# Substitutions in a nanobody against a bacterial MIP18 family-like protein

The nanobody covers a stretch of β-sheet on its target, a bacterial MIP18 family-like domain-containing protein, along with neighbouring loops and a lysine-bearing helix. This surface offers exposed backbone, nonpolar patches and positive charge.

Target: MNTPKKKIQEIKNQLKQVLDPELKVNIVDLGLVYNIAYDLAQRKVHIQMTLTTIGCPLGPMIEKEVKEKLKDIEGIKEIEVELVWEPAWNQNMITEEGKQQLKFGW

Starting nanobody: DVQLVESGGGLVQAGGSLRVSCAASGRTFRITTTGWFRQAPGKEREFVAAISSILGTPYYADSVKGRFTISRDSAKNTVYLQMNSLKPEDTAVYYCAADADADISGLSDQEFYDYWGQGTQVTVSS

The predicted pose of the binder on its target:
């Protein structure tokens, strides 16, 4: 594991506990998390992510779950979740792990 | 799925200026951080500067602070390195690197970056 990405990987691991409530697959394996930035000086995490559908009413709930999963990570004081719509999400963004979970979740 | 292409290198006299560019293509939404590294013959590749679209604040190696400026044009998916007051020791191949994520503590480490360009030669004559 690369030492330079240790904090980013810790954040991703927590994000894998946040499920899309309709698909029951975590947001990382669905490809919904586009970018993660960590600012050590400000102790701030910024998540750029999307949803499977523009204007999804579950957006605020997912944002709240993201903040809940990240709040106890050492070195984080502030969490910003930015919903972005470009590019629009598509099924090709799903990881192989996400595809396997969708098959078994029939 | 991301390609980086540097341009703008060349020969310049000491004290002169040069701007190098890093143009990104492909899945450019996978780029939050762009960094510049350089490698002189027989030396290890070393960090020069980095910028993040999310973090905002540019970061510089001590050896270039005050002389080099990194900037980003998001509409063109291009990052620039403006190099002023050039010295012969700035002679190197300059490499553009990029990553989907940003972490201040990792920006100067070449292993942080997943995507790399082919490099552009900058030669500063005495």
């Amino acid at each position: 594991m690369n030492t330079p990405k240790k904090k980013i990987q810790e954040i991703k691991n927590q994000l894998k506990q946040v499920l899309d409530p309709e698909l029951k697959v975590n947001i990382v394996d669905l490809g919904l998390v586009y970018n993660i930035a960590y600012d050590l000086a400000q102790r701030k995490v910024h998540i750029q992510m999307t949803l499977t559908t523009i204007g999804c009413p579950l957006g605020p709930m997912i944002e709240k779950e993201v903040k809940e999963k990240l709040k106890d990570i050492e070195g984080i004081k502030e969490i910003e979740v930015e919903l972005v719509w470009e590019p629009a999400w598509n099924q090709n963004m799903i990881t192989e792990e996400g595809k396997q979970q969708l098959k078994f979740g029939w | 799925d991301v390609q980086l292409v540097e341009s703008g290198g060349g020969l310049v006299q000491a004290g002169g200026s040069l701007r190098v560019s890093c143009a990104a293509s492909g899945r450019t939404f996978r780029i939050t951080t762009t960094g510049w590294f350089r490698q002189a013959p027989g030396k290890e590749r070393e960090f020069v500067a980095a910028i993040s679209s999310i973090l905002g604040t540019p970061y510089y190696a001590d050896s270039v602070k005050g002389r080099f400026t990194i900037s980003r044009d998001s509409a063109k998916n291009t990052v620039y390195l403006q190099m002023n007051s050039l010295k012969p020791e700035d002679t190197a191949v300059y490499y553009c690197a990029a990553d989907a994520d940003a972490d201040i503590s990792g920006l100067s480490d070449q292993e942080f970056y997943d995507y790399w360009g082919q490099g552009t030669q900058v030669t500063v004559s005495s």

All structures and outcomes here are computed, with binding judged by how a model scores the interface rather than by experiment. Numbering is sequential along each chain and follows no antibody scheme. Substitutions fall in the binder's loops, CDR1 to CDR3, and each design is built from and compared with the working design, the best so far.

## Phe29 to Leu, Thr32 to Ile, Asp101 to Gln

What happens when two CDR1 changes accompany a neutralized CDR3 acid?

Result: Predicted affinity decreases sharply, and no reliable pose emerges. Originally, Phe29 rests on target Tyr34 and Pro87, Thr32 hydrogen-bonds to target Asn35, and Asp101 forms a salt bridge with target Lys12. Disturbing any of these could be responsible.

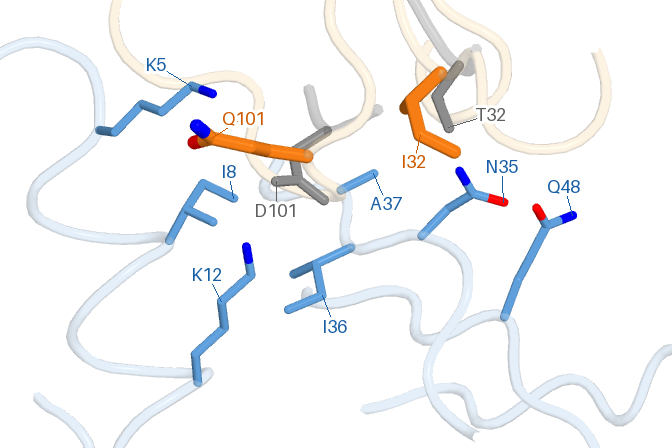
Asp101 to Gln and Thr32 to Ile overlaid on the earlier pose, with old side chains gray, new ones orange and target residues, including Lys12 and Asn35, blue. Each close-up shows one of several predicted models, with close polar atoms joined by dashes; the text goes by what most predictions agree on, which may be fewer bonds.

## Leu55 to Lys, Ala100 to Pro, Phe112 to Pro

How does a CDR2 lysine fare with two CDR3 prolines?

Result: The set is predicted to be severely damaging, leaving the binder's placement uncertain. Leu55 originally touches target Ala37, Ala100 bonds through its backbone to target Asn35, and Phe112 meets target Pro4 and Lys5. Prolines restrict the backbone and may distort CDR3.

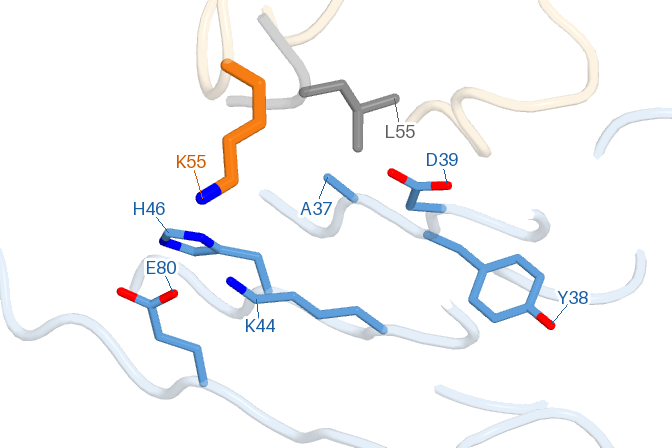
Leu55 to Lys overlaid on the earlier pose, near target Ala37 and Asp39.

## Leu55 to Gln, Asp109 to Glu, Asp114 to Phe

What if CDR2 gains an amide while two CDR3 acids change?

Result: The design is far inferior by the score and has no dependable pose. Phenylalanine cannot replace Asp114's salt bridge to target Lys5, though the other positions' contacts with target Ala37 and Pro4 may also suffer.

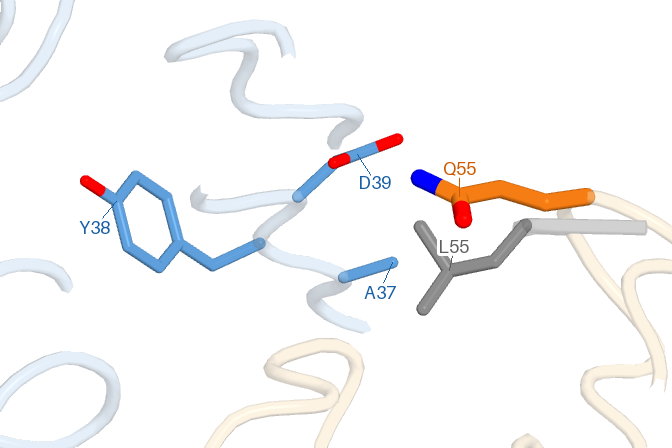
Leu55 to Gln on the earlier pose, beside target Ala37, Tyr38 and Asp39.

## Thr32 to Ser, Leu55 to Glu, Asp109 to Asn

What does one polar replacement in each loop do?

Result: Together they are predicted to destabilize the complex. Ser32 keeps the hydrogen bond to target Asn35, but positions 55 and 109 let go of target Ala37 and Pro4, respectively. Charged glutamate is plausibly a poor partner for alanine's methyl group.

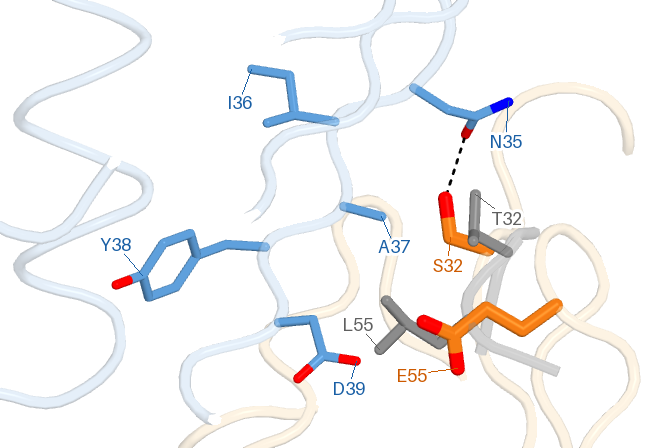
Leu55 to Glu and Thr32 to Ser, with target Asn35 and Ala37.

## Ala100 to Arg, Asp101 to Glu, Ala102 to Ile

How does CDR3 respond to three larger residues in a row?

Result: Predicted affinity decreases steeply, with no trustworthy pose. The original stretch hydrogen-bonds to target Asn35, Ile36 and Tyr38, a close fit that the combined bulk may upset.

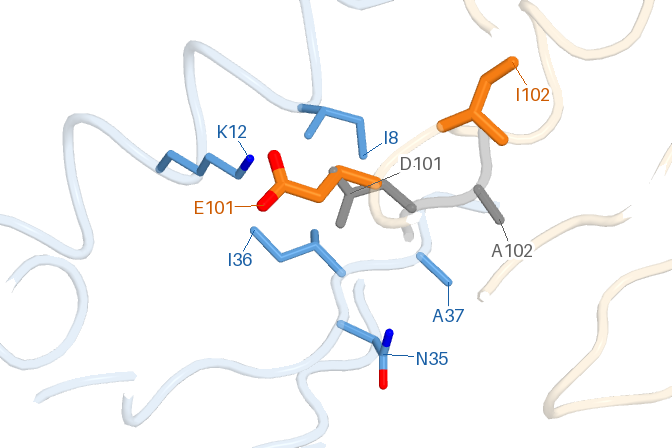
Asp101 to Glu and Ala102 to Ile on the earlier pose, near target Lys12 and Ile36.

## Ala102 to Ser

What comes of adding a single hydroxyl to CDR3?

Result: It is predicted to be highly damaging, and the binder cannot be placed with confidence. Ala102 pairs its backbone with target Ile36 and Tyr38 and lies against target Ala37. A hydroxyl there may be costly to bury or may compete for backbone hydrogen bonds.

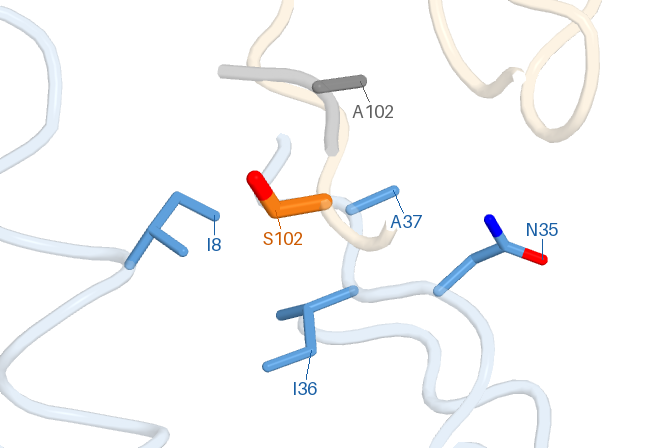
Ala102 to Ser on the earlier pose, beside target Ile36 and Ala37.

## Phe29 to Ile, Ala102 to Phe, Asp109 to Ser

What if CDR1 loses a ring while CDR3 gains one and sheds a charge?

Result: The combination is predicted to destabilize the complex greatly, and its pose is unresolved. Phe102 may crowd the target strand, while the other substitutions put packing on target Tyr34, Pro87 and Pro4 at risk.

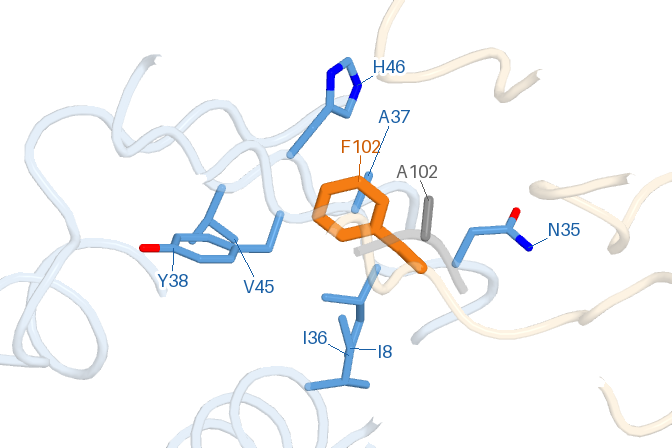
Ala102 to Phe on the earlier pose, among target Ile36, Ala37 and Tyr38.

## Arg30 to Trp, Ile54 to Met, Asp103 to Gln

How does removing two charges combine with a CDR2 methionine?

Result: By the score, this design is much inferior, and it lacks a credible pose. Beforehand, Arg30 bonds to target Tyr34's backbone, Ile54 sits against target Ala37, His46 and Gln48, and Asp103 touches target Ile8. The effects cannot be separated.

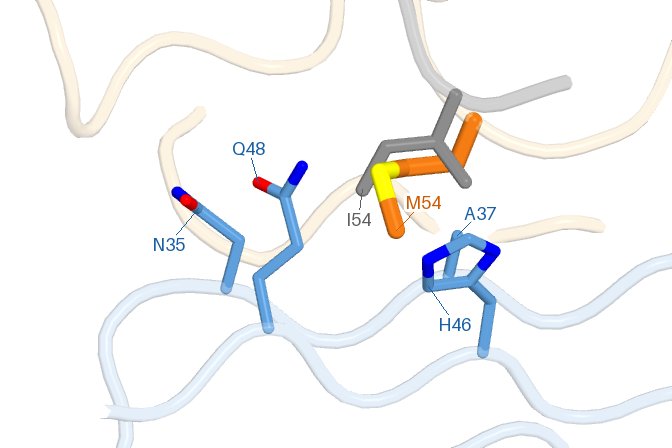
Ile54 to Met on the earlier pose, near target Ala37, His46 and Gln48.

## Leu55 to Tyr

What does an aromatic ring do at this CDR2 position?

Result: Predicted affinity increases, and this becomes the working design. Tyr55 retains leucine's contact with target Ala37 and also reaches target His46, suggesting that a broad ring covers the sheet better. Elsewhere, binder Arg30 and Asp101 gain backbone hydrogen bonds, although Arg30 nears the like charge of target Lys12 and some packing on target Ala37 and Ile8 is lost.

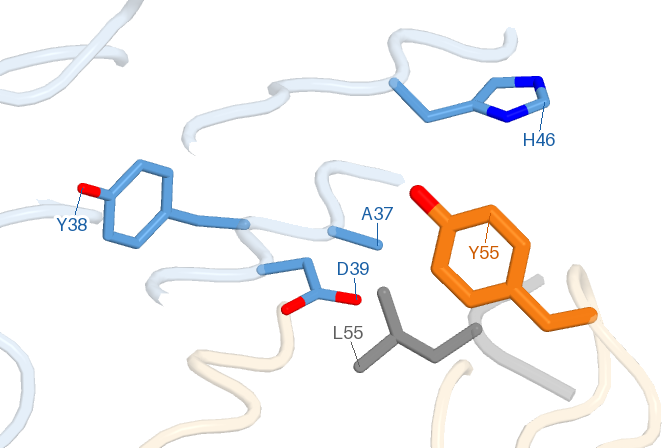
Leu55 to Tyr, with target Ala37 and His46.

## Thr32 to Ser

Does one methyl group in CDR1 matter?

Result: Removing it is predicted to be damaging. Both residues hydrogen-bond to target Asn35, so the contacts do not explain the difference.

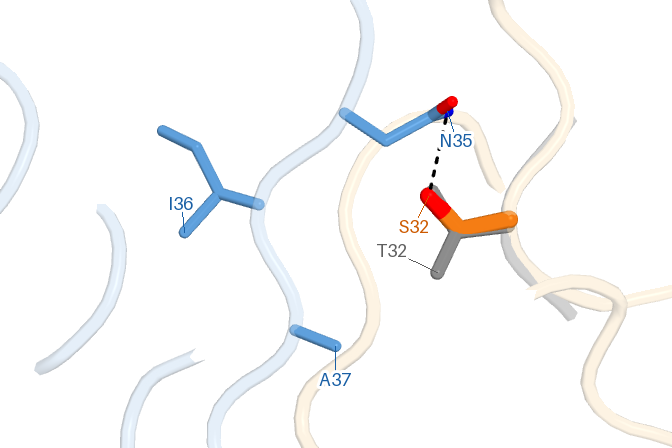
Thr32 to Ser beside target Asn35, Ile36 and Ala37.

## Thr32 to Ser, Ser53 to Lys, Gly106 to Ala

What if that serine comes with larger residues in CDR2 and CDR3?

Result: Predicted affinity decreases greatly, and the binder docks differently. Ser32 loses hold of target Asn35, Lys53 finds no lasting partner, and Ala106 newly meets target Ile8. An added contact need not mean a better interface.

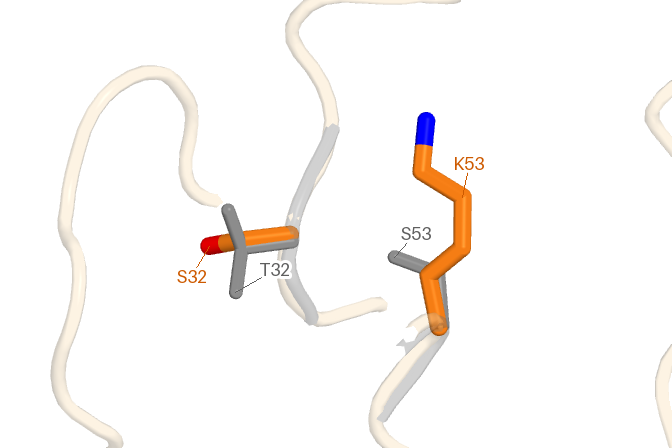
Thr32 to Ser and Ser53 to Lys, with the old binder overlaid on the new pose and no target residue close enough to draw.

## Phe29 to Met, Ile54 to Ser, Tyr55 to Asn

How do a flexible CDR1 side chain and a more polar CDR2 fare?

Result: They are predicted to destabilize the complex severely, with no convincing pose. The replaced residues cover target Tyr34, Pro87 and Met93 from CDR1, and target Ala37, His46 and Gln48 from CDR2. Lost nonpolar packing is a likely cause.

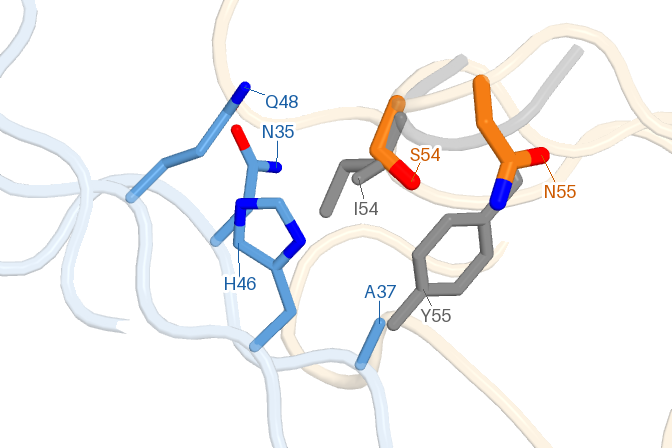
Tyr55 to Asn and Ile54 to Ser on the earlier pose, near target Ala37, His46 and Gln48.

## Phe29 to His, Asp103 to Val, Ile104 to Val

What follows from a CDR1 histidine and two CDR3 valines?

Result: The design is far inferior by the score, and its placement is doubtful. Histidine may be too polar for the patch around target Tyr34. However, Ile104 lies along target Tyr38 and Asp39, and Asp103 grazes the target, so the valines may contribute.

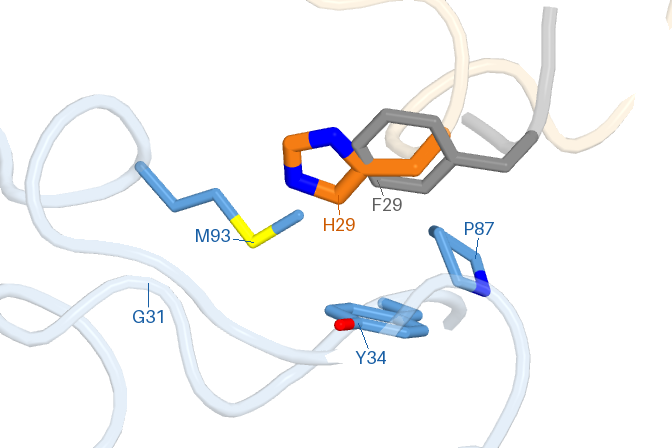
Phe29 to His, with target Tyr34, Pro87 and Met93.

## Tyr55 to Gln

Can an amide stand in for the CDR2 ring?

Result: The substitution is predicted to be very damaging. Tyrosine's contacts with target Ala37 and His46 disappear, and glutamine forms no lasting replacement. This single change suggests that packing from position 55 matters.

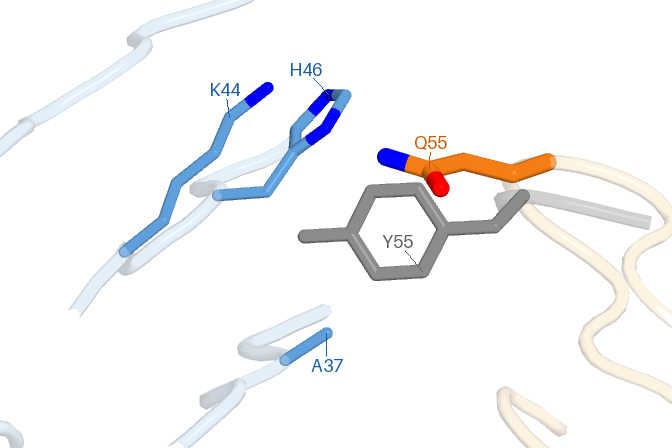
Tyr55 to Gln near target Ala37, Lys44 and His46.

## Ala102 to Ile

What does this branched CDR3 residue do by itself?

Result: Predicted affinity decreases. Ile102 preserves the backbone pairing with target Ile36 and Tyr38 and adds contact with target Ala37, while hydrogen bonds from binder Arg30, Ala100 and Asp101 rearrange. The bulk may strain the fit, but the contacts give no clear cause.

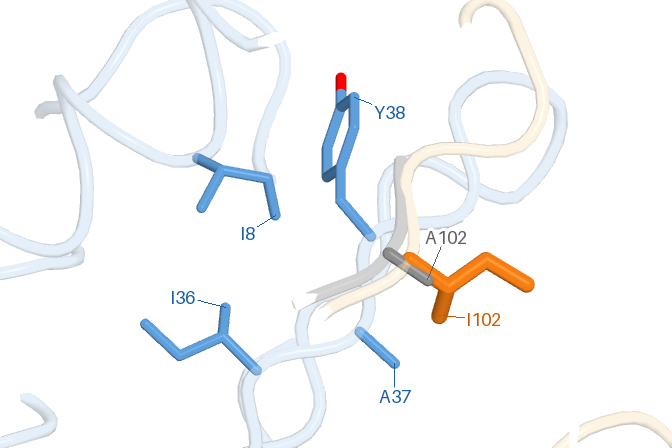
Ala102 to Ile among target Ile36, Ala37 and Tyr38.

## Thr32 to Ser, Tyr55 to Phe, Ile104 to Val

What happens when one side chain in each loop is trimmed?

Result: The trio is predicted to be advantageous, and all three substitutions enter the working design. Phe55 keeps target Ala37 and exchanges target His46 for Tyr38 and Asp39. Val104 retains backbone pairing with target Tyr38, and Ser32 touches target Asn35 without the former hydrogen bond. No substitution can take sole credit, and serine alone is unfavourable in the preceding working design.

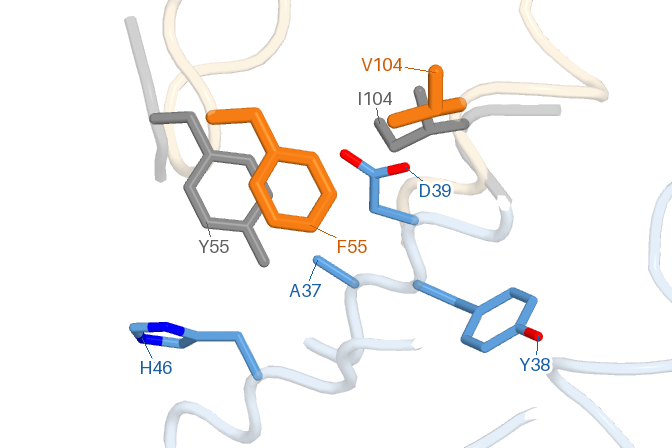
Tyr55 to Phe and Ile104 to Val, with target Ala37, Tyr38 and Asp39.

## Asp101 to Glu

Does the length of this CDR3 acid matter?

Result: Lengthening it is predicted to destabilize the complex. Glu101 keeps the salt bridge to target Lys12 and adds one to target Lys5, but gives up packing and hydrogen bonding with target Ile36. Binder Ala100 also loses its bond to target Asn35. Fit along the strand appears to outweigh extra charge pairing.

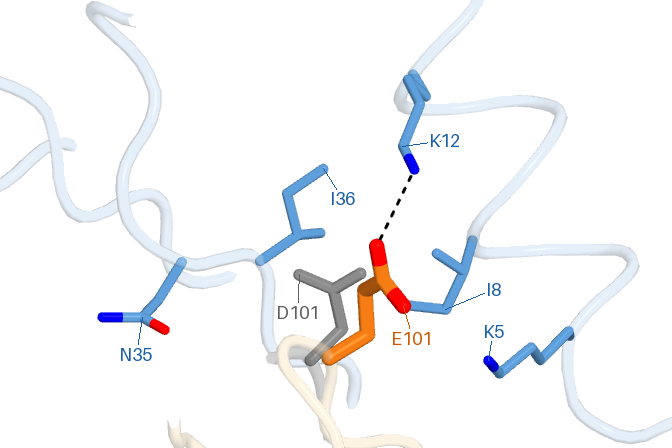
Asp101 to Glu, with target Lys5, Lys12 and Ile36.

## Ser108 to Gly

What is the effect of removing this small CDR3 side chain?

Result: It is predicted to be tolerated, scoring about the same, and the working design keeps serine. Neither residue steadily touches the target, though binder Arg30 loses its bond to target Tyr34's backbone.

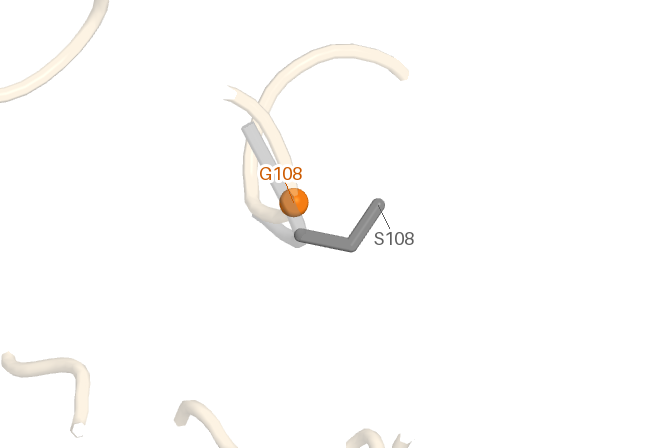
Ser108 to Gly, with no target residue near enough to show.

## Ala100 to Arg, Asp101 to Glu, Ser105 to Asp

How does a more heavily charged CDR3 compare?

Result: It is inferior by the score. Arg100 bonds to target Val33's backbone, replacing alanine's link to target Asn35. Glu101 retains aspartate's contacts, and Asp105 reaches target Leu40. Meanwhile, binder Arg27 and Arg30 lose their hydrogen bonds to the target backbone, which may outweigh the gains.

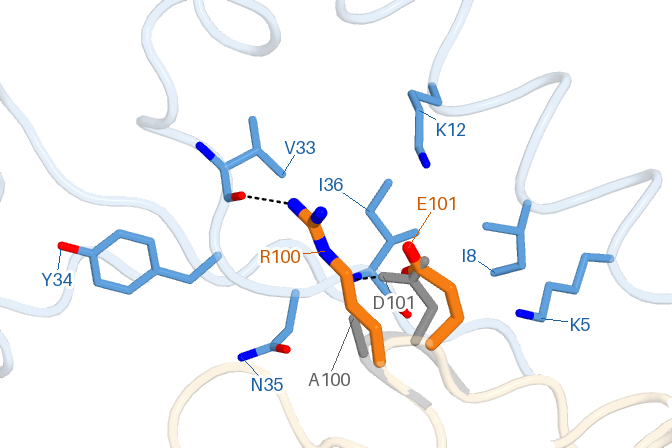
Asp101 to Glu and Ala100 to Arg, near target Lys12, Val33 and Ile36.

## What does this target want from a binder?

The best design overall carries Thr32 to Ser, Leu55 to Phe (by way of tyrosine) and Ile104 to Val. It is far superior to the start by the score, and its interface is predicted with moderate confidence.

Final nanobody: DVQLVESGGGLVQAGGSLRVSCAASGRTFRISTTGWFRQAPGKEREFVAAISSIFGTPYYADSVKGRFTISRDSAKNTVYLQMNSLKPEDTAVYYCAADADADVSGLSDQEFYDYWGQGTQVTVSS

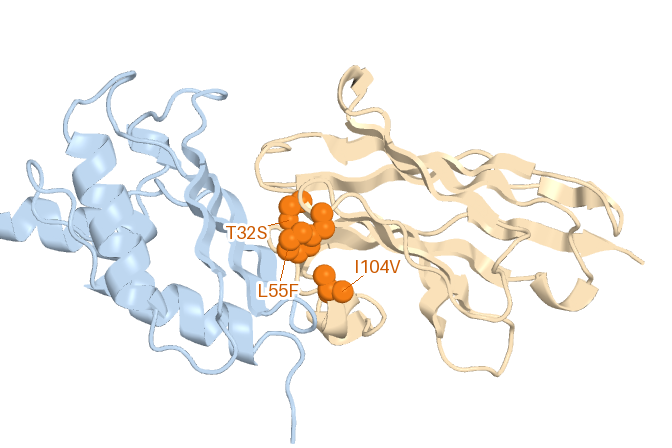
The final complex, with the target pale blue, the binder pale orange and side chains that differ from the start as orange spheres.

The predictions favor a CDR3 that pairs its backbone with target Ile36 and Tyr38 through binder positions 102 and 104. Alanine suits 102 better than serine or isoleucine, while either valine or isoleucine supports the pairing at 104. At binder position 101, aspartate is preferred to glutamate, linking target Lys12 and the strand.

On the sheet around target Ala37, the predictions favor an aromatic residue at binder position 55, beside nonpolar Ile54. The best design also keeps Phe29 against target Tyr34, Pro87 and Met93, Arg27 and Arg30 bonded to the target backbone, and Asp99 and Asp114 paired with target Lys5, although none of these retained residues is tested alone.

The predictions argue against amides or charges at binder position 55 and, less directly, against replacing Phe29 or putting prolines in CDR3. Extra bulk or charge in CDR3 is best avoided when it displaces existing hydrogen bonds to the target.